Student: Which surface of the target does this nanobody cover?

Tutor: The target is a DUF3906 domain-containing protein from Bacillaceae. The nanobody covers an acidic helix with an exposed phenylalanine, the edge of a neighbouring strand, and the hydrophobic loop leading into that strand. All structures and changes in binding described here are computed, and none is measured.

Student: I have both chains, each numbered sequentially, without an antibody numbering scheme.

The target is: MNLYRFEVELEDTSVEVIVAASADEVAFDTAEKEVEKNYLKLPIISSITLLEKKPIKKAVGFVIE

The starting nanobody is: ELQLVESGGGLVQAGGSLTVSCAASGDTFSIVRIGWSRQAPGKERELVAEIVRETTPKYADTVKGRFTISRDNAKNTLYLQMNSLKPEDTAMYYCAAMTRSGYGNRPQHWGQGTQVTVSG

Predicted structure:
Amino acid sequence: MNLYRFEVELEDTSVEVIVAASADEVAFDTAEKEVEKNYLKLPIISSITLLEKKPIKKAVGFVIE
Amino acid sequence: ELQLVESGGGLVQAGGSLTVSCAASGDTFSIVRIGWSRQAPGKERELVAEIVRETTPKYADTVKGRFTISRDNAKNTLYLQMNSLKPEDTAMYYCAAMTRSGYGNRPQHWGQGTQVTVSG
């Protein structure tokens, strides 16, 4: 189980997405789905980039600057 | 190295039908999403239809029930069957695919587009 931080670029903006998932492919798919849920219509996703990944063995987190 | 080439656009009367195709070549095994977007003059580009892995296809509300996306994996070709066409469907139609193209990155690739013009 890992904690992931992604940057998801849309056409006009980008968003960061935090995902807890068991595998990288699941994390990418989850990030994509969470972005889609946040919009009234399907967004065009220009890229998805993994910024950070940490194993969840105990309490973990990221600093968001 | 992924290449996408659209074809099948043209002029069609309102109420008519048209199928556009997208031939994929190169690094096609890395594709994780593939679909169609369109852009009409003076408007923002919008997603029309998309296939993500083996999931049910997704459609924009404006085309549901009229358009059908499908994929022929043996030919590496994506199709968009467009029925009951309206003048507002007039646009440049683009094929787009997102690939797993490096550790930690999934960029999107675009074709050159094919023009669909629907006359009243």
């Amino acid at each position: 189980m890992n904690l992931y931080r992604f940057e998801v670029e849309l056409e006009d903006t980008s968003v960061e997405v935090i995902v807890a998932a068991s595998a990288d492919e699941v994390a990418f798919d989850t990030a994509e789905k969470e972005v889609e849920k946040n919009y009234l219509k399907l967004p065009i996703i220009s890229s998805i980039t993994l910024l950070e990944k940490k194993p969840i063995k105990k309490a973990v987190g990221f600093v968001i600057e | 190295e992924l290449q996408l080439v659209e074809s099948g656009g043209g002029l069609v009367q309102a109420g008519g039908s048209l199928t556009v195709s997208c031939a994929a070549s190169g690094d096609t095994f890395s594709i994780v999403r593939i679909g169609w977007s369109r852009q009409a003059p003076g408007k923002e580009r919008e997603l029309v239809a998309e296939i993500v892995r083996e999931t049910t296809p997704k459609y924009a509300d404006t085309v549901k029930g009229r358009f059908t996306i499908s994929r022929d994996n043996a030919k590496n070709t994506l199709y968009l069957q467009m029925n009951s066409l309206k003048p507002e469907d007039t646009a440049m139609y683009y094929c787009a695919a997102m690939t797993r193209s490096g550790y930690g990155n999934r960029p999107q690739h675009w074709g050159q587009g094919t023009q669909v013009t629907v006359s009243g």

Each candidate is compared with the best design so far, the template. What does Q108->R in the binder's CDR3 do?

Tutor: It is expected to help. The glutamine rests against target S46, and their backbones share a hydrogen bond. Arginine keeps both contacts and adds a hydrogen bond to the backbone of target I45, so its longer reach probably secures the start of the strand. This candidate becomes the template.

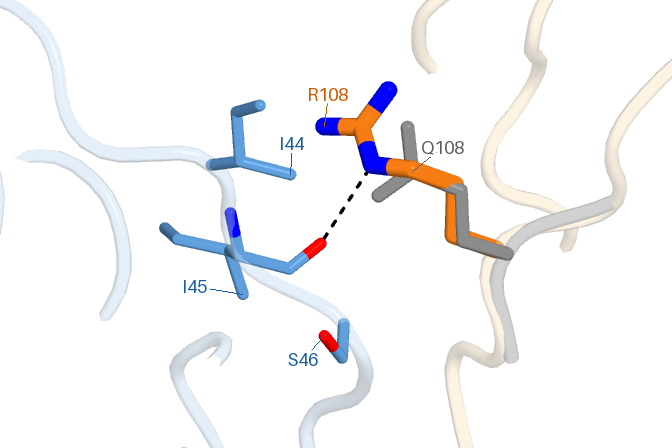
Q108->R is shown near target I44, I45 and S46, with the old side chain gray, the new one orange and target residues blue. Dashes in these pictures mark polar contacts in a single prediction; some don't hold up in repeat predictions, and the text doesn't count them.

Student: What about R108->E at the same position?

Tutor: That is expected to hurt badly, and R108 stays. No reliable bound arrangement emerges, so glutamate's contacts are unknown. Its side chain cannot donate a hydrogen bond to the backbone of target I45, and its negative charge is plausibly unwelcome near such an acidic surface.

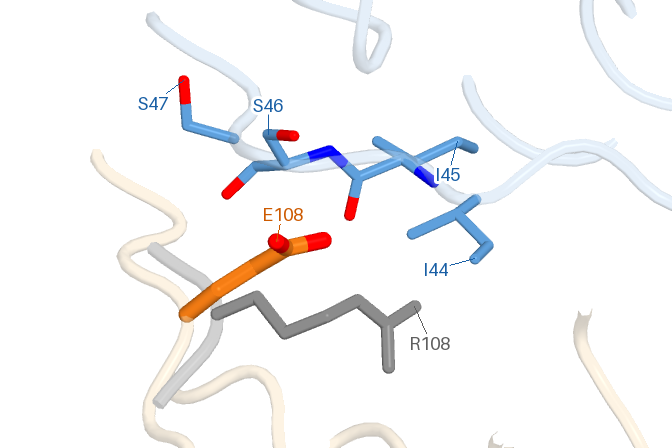
R108->E is laid onto the template's pose beside target I44, I45, S46 and S47.

Student: How does R33->K in CDR1 fare together with K58->H in CDR2?

Tutor: The pair is expected to hurt and is not kept. Binder R33 forms salt bridges with target E32 and E36, whereas lysine bridges only to E32. Binder H58 lies against target L42 but lacks the bridge that K58 makes to E36. Leaving E36 without these positive partners is a likely cost, though neither replacement can be blamed individually.

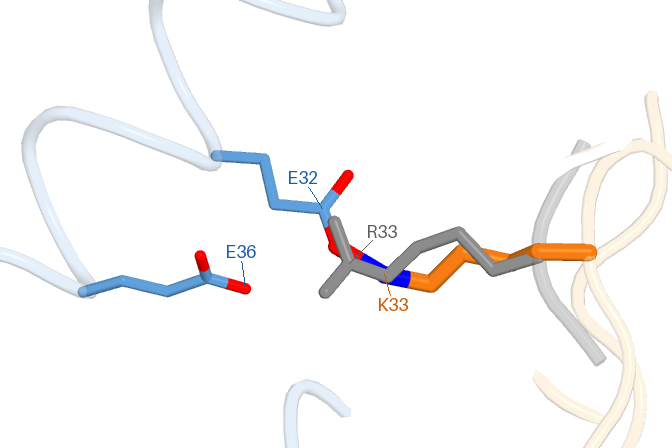
R33->K is shown with target E32 and E36.

Student: And N105->I in CDR3?

Tutor: This replacement is expected to help, and it joins the template. The asparagine only grazes target F28, S47, I48 and T49, and isoleucine makes similarly faint contact with F28, I48 and T49. The contacts do not explain the gain.

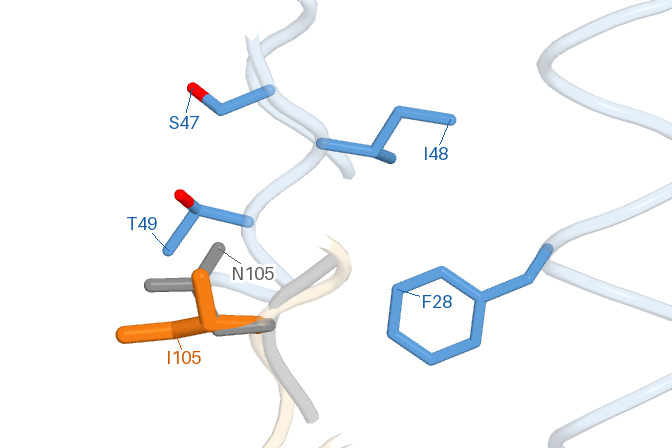
N105->I appears beside target F28, S47, I48 and T49.

Student: What happens with P107->W, further along that loop?

Tutor: Tryptophan is expected to help, so it is carried forward. Proline hardly reaches target S46 and S47, while the larger ring settles against S47. Elsewhere, binder S101 gains a hydrogen bond to target E25 and contact with F28, and binder M98 loses contact with target I48. The benefit may come from the new packing, from the loop adjusting once the rigid proline is gone, or from both.

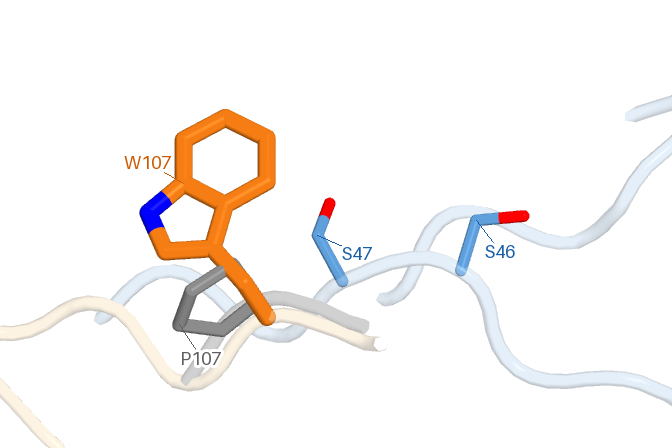
P107->W is shown next to target S46 and S47.

Student: Suppose CDR3 takes both R106->Y and W107->T.

Tutor: Together they are expected to hurt greatly, leaving the template unchanged. Binder R106 forms salt bridges with target E25, D29 and E32, lies against F28, E32 and I48, and bonds backbone to backbone with I48. Binder W107 touches target S47. The candidate cannot be placed on the target with confidence. Losing arginine's charge is a plausible cause, but this pair does not separate the two effects.

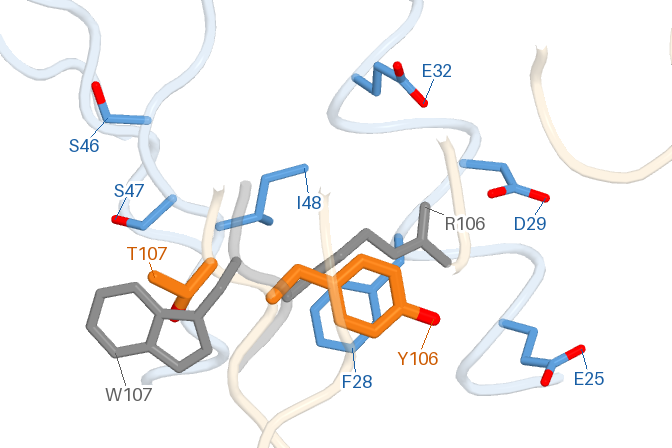
R106->Y and W107->T are shown with target E25, F28, D29, E32, S46, S47 and I48.

Student: What is the prediction for K58->H with R106->F?

Tutor: They are expected to hurt severely, and both are set aside. In the template, binder K58 pairs with target E36 and touches L42, while binder R106 pairs with the other helix acids E25, D29 and E32. There is no dependable model of the new contacts. Phenylalanine is neutral and histidine mostly so, which suggests too little positive charge remains opposite the helix.

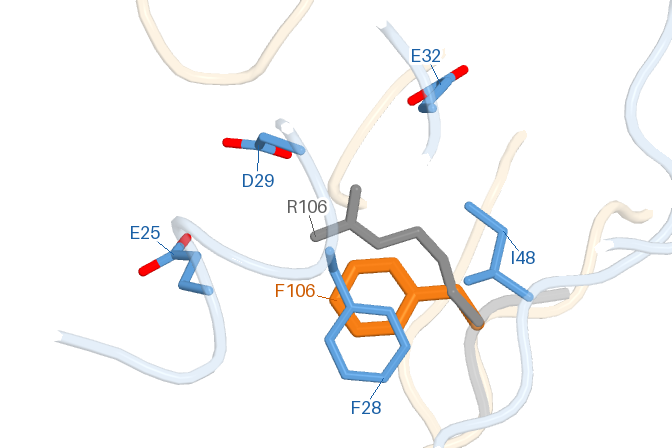
R106->F is shown among target E25, F28, D29, E32 and I48.

Student: How about M98->Y on its own, early in CDR3?

Tutor: It is expected to hurt a great deal, so methionine remains. Binder M98 makes a hydrophobic contact with target I45, and with tyrosine no convincing complex is predicted. Perhaps a flexible chain fits this space while a rigid ring with a polar tip does not.

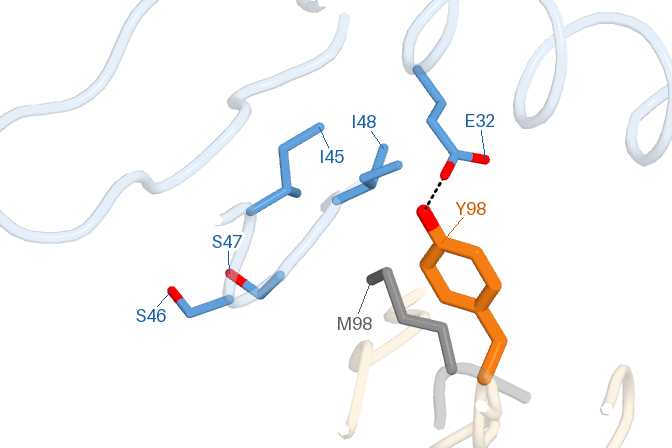
M98->Y appears with target E32, I45, S46, S47 and I48.

Student: What comes of combining R33->N in CDR1 with G104->H in CDR3?

Tutor: The combination is expected to hurt sharply and is dropped. Binder R33 bridges to target E32 and E36, and the backbone of binder G104 bonds to that of target L50. The candidate's placement is too uncertain to give contacts. Asparagine removes a charge and histidine adds bulk where there is no side chain, and either could matter.

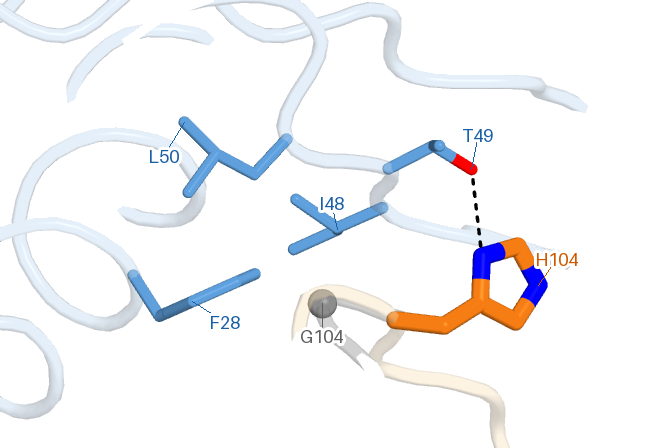
G104->H is shown near target F28, I48, T49 and L50.

Student: And if R33->N comes with R108->E?

Tutor: This candidate is also expected to hurt badly, so the template holds. No trustworthy pose results. The binder gives up the arginine facing target E32 and E36 and the one bonding to the backbone of I45. Since R108->E is very damaging alone, this says little about R33->N.

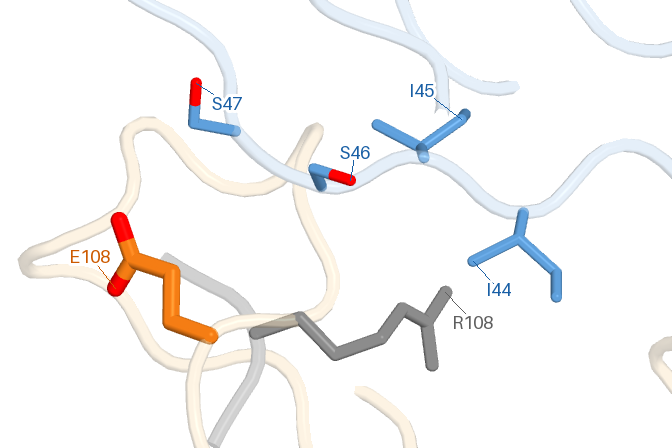
R108->E is overlaid on the template's pose with target I44, I45, S46 and S47.

Student: What does R108->Y do?

Tutor: Tyrosine is expected to hurt greatly, and arginine is retained. Y108 keeps the contacts with target S46, adds a hydrogen bond to E32, and presses against E32, I45 and I48. However, the bond to the I45 backbone disappears, the nanobody shifts, and binder R33 loses its bridge to target E36 and its packing against E32. The ring seems to gain local contacts at the expense of the wider fit.

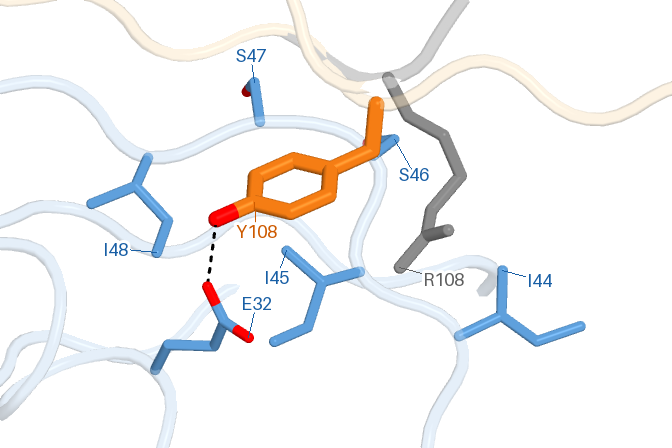
R108->Y is shown with target E32, I44, I45, S46, S47 and I48.

Student: How do S101->K and R106->H, both in CDR3, compare with the template?

Tutor: They are expected to hurt, and neither is adopted. Histidine keeps the contact with target F28 and the backbone bond to I48, but loses the salt bridges to E25, D29 and E32. Binder S101 hydrogen-bonds to target E25 and touches F28, whereas lysine there finds no lasting partner. Positive charge at 101 apparently cannot stand in for charge at 106.

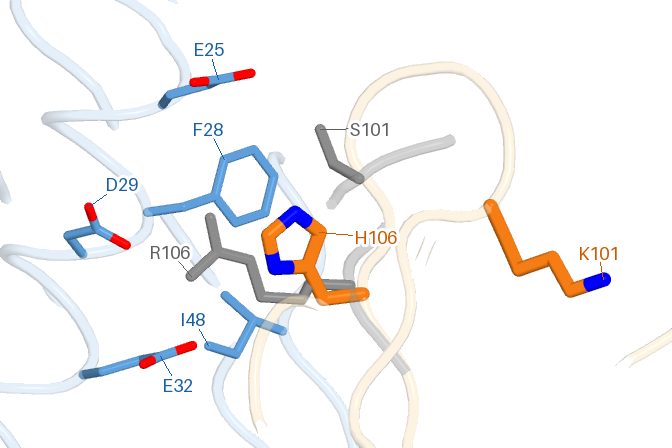
S101->K and R106->H appear beside target E25, F28, D29, E32 and I48.

Student: What about G104->N with R106->I?

Tutor: That pair is expected to hurt heavily, so nothing changes in the template. The backbone bonds to target L50 and I48 survive, and isoleucine still touches F28. Arginine's salt bridges vanish, however, and binder R100 and S101 lose contacts with the helix. Backbone pairing seems insufficient by itself, although each replacement's share of the loss is unknown.

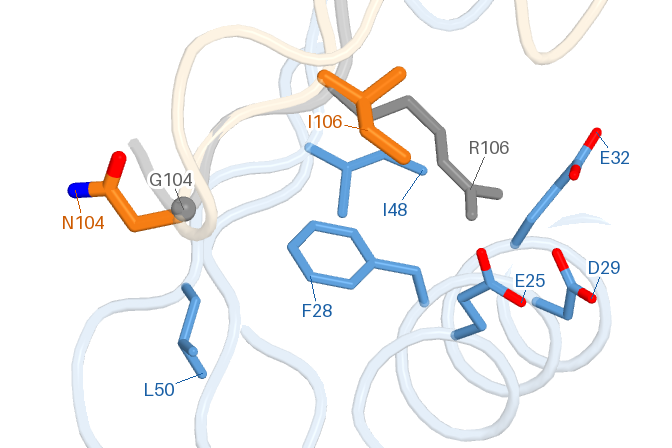
G104->N and R106->I are shown with target E25, F28, D29, E32, I48 and L50.

Student: And G104->V alone?

Tutor: It is expected to hurt severely, and glycine stays. Valine preserves the backbone bond to target L50, yet binder R100 comes away from target E25, and binder S101 loses a hydrogen bond to E25 and its contact with F28. Glycine may permit a loop shape that larger residues disturb, which would also fit the candidates carrying histidine or asparagine here.

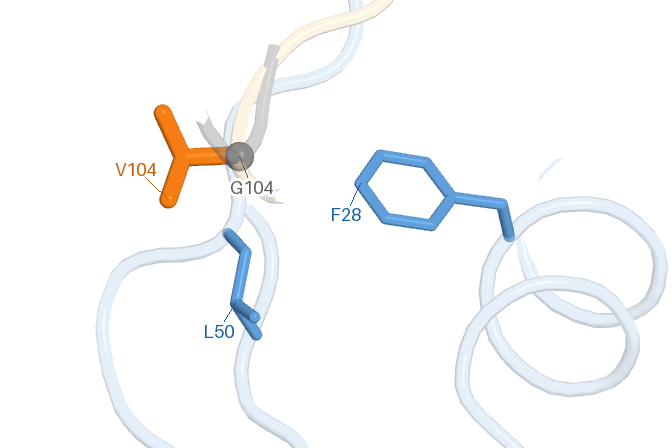
G104->V is shown near target F28 and L50.

Student: What follows from R53->H in CDR2 plus R106->L?

Tutor: These are expected to hurt a great deal and are not carried forward. At binder position 53, a salt bridge to target D29 becomes a hydrogen bond and a packing contact. Leucine at 106 still lies against target F28 and I48 and keeps the backbone bond, but forms no salt bridges. Binder M98, R100 and S101 lose contacts too. Reduced charge pairing with the helix is the likely theme.

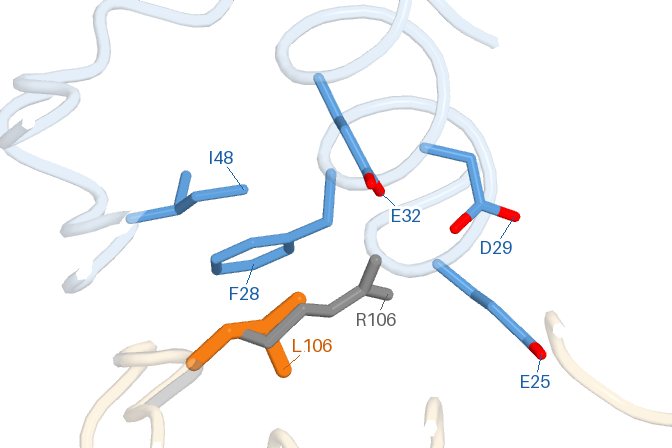
R106->L appears among target E25, F28, D29, E32 and I48.

Student: What does R106->Y do by itself?

Tutor: Alone, it is expected to hurt greatly, so R106 remains. Tyrosine retains the contact with target F28 and the backbone bond to I48, while the bridges to E25, D29 and E32 are lost. Binder K58, R100 and S101 also shed contacts. This isolates position 106 and suggests that touching F28 cannot make up for a long, positive side chain reaching the surrounding acids.

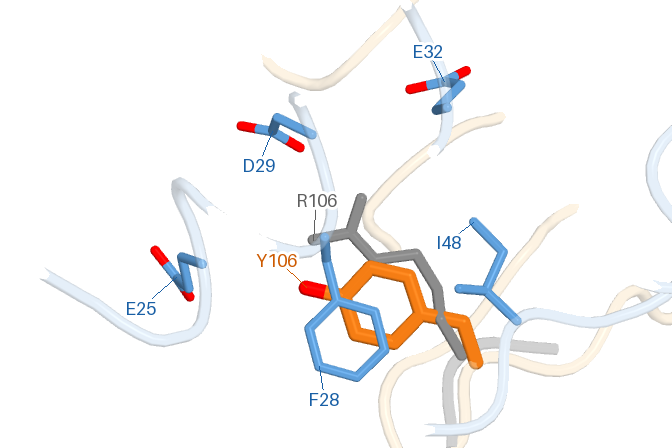
R106->Y is shown with target E25, F28, D29, E32 and I48.

Student: How does R100->W with W107->T fare in CDR3?

Tutor: This pair is expected to help, and it becomes the template. Binder R100 rests against target E25, whereas tryptophan lies against F28. Threonine at 107 only brushes target S46 and S47, giving up the closer contact with S47. Binder R53 gains packing against target E25, while binder K58 leaves target L42 and binder S101 loses contacts with E25 and F28. Aromatic packing may outweigh those losses, but neither replacement is tested alone.

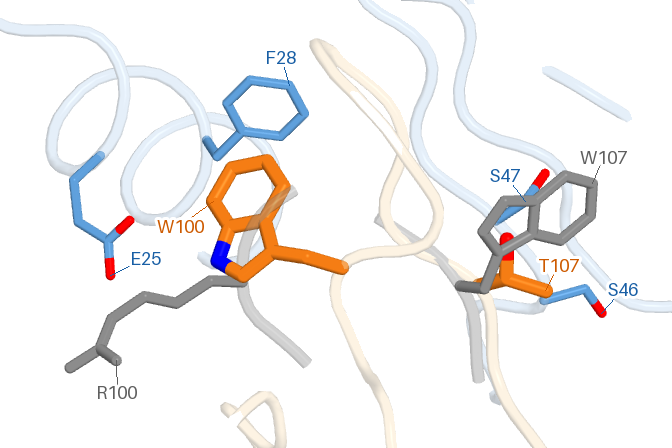
R100->W and W107->T are shown beside target E25, F28, S46 and S47.

Student: Which design ranks highest overall?

Tutor: That one, which differs from the start by R100->W, N105->I, P107->T and Q108->R. It is predicted to bind far better than the starting nanobody, and its interface is modelled with confidence.

Its sequence is: ELQLVESGGGLVQAGGSLTVSCAASGDTFSIVRIGWSRQAPGKERELVAEIVRETTPKYADTVKGRFTISRDNAKNTLYLQMNSLKPEDTAMYYCAAMTWSGYGIRTRHWGQGTQVTVSG

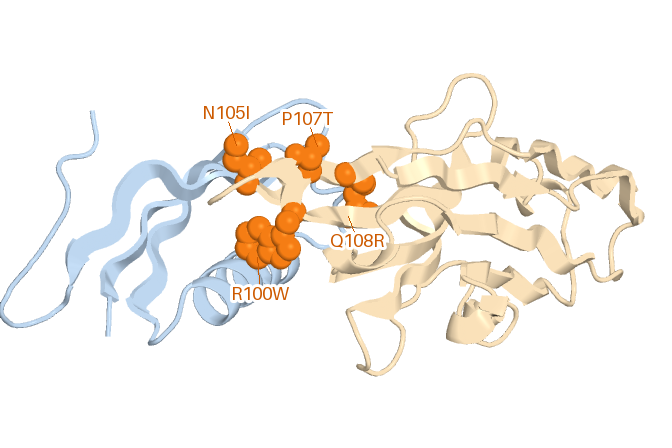
The whole final complex shows the target in pale blue and the binder in pale orange, with side chains that differ from the start as orange spheres.

Student: So what does this target want from a binder?

Tutor: The predictions favor well-placed positive charge along the acidic helix. Binder R106 is central, pairing with target E25, D29 and E32. It is supported by binder R53 at E25 and D29, R33 at E32 and E36, and K58 at E36.

Along the strand, they favor backbone bonds from binder G104, R106 and R108 to target L50, I48 and S46 respectively, with glycine at 104 and arginine at 108. Hydrophobic contacts complete the site: binder W100 meets target F28, M98 meets I45, and framework L47 and W110 meet L42 and I44. Isoleucine is preferred to asparagine at binder 105 for unclear reasons, and 107 can hold tryptophan or, alongside W100, threonine.

In the binder, the predictions argue against replacing R106, stripping positive charges that face the helix, enlarging G104, putting tyrosine at 98, or putting glutamate or tyrosine at 108.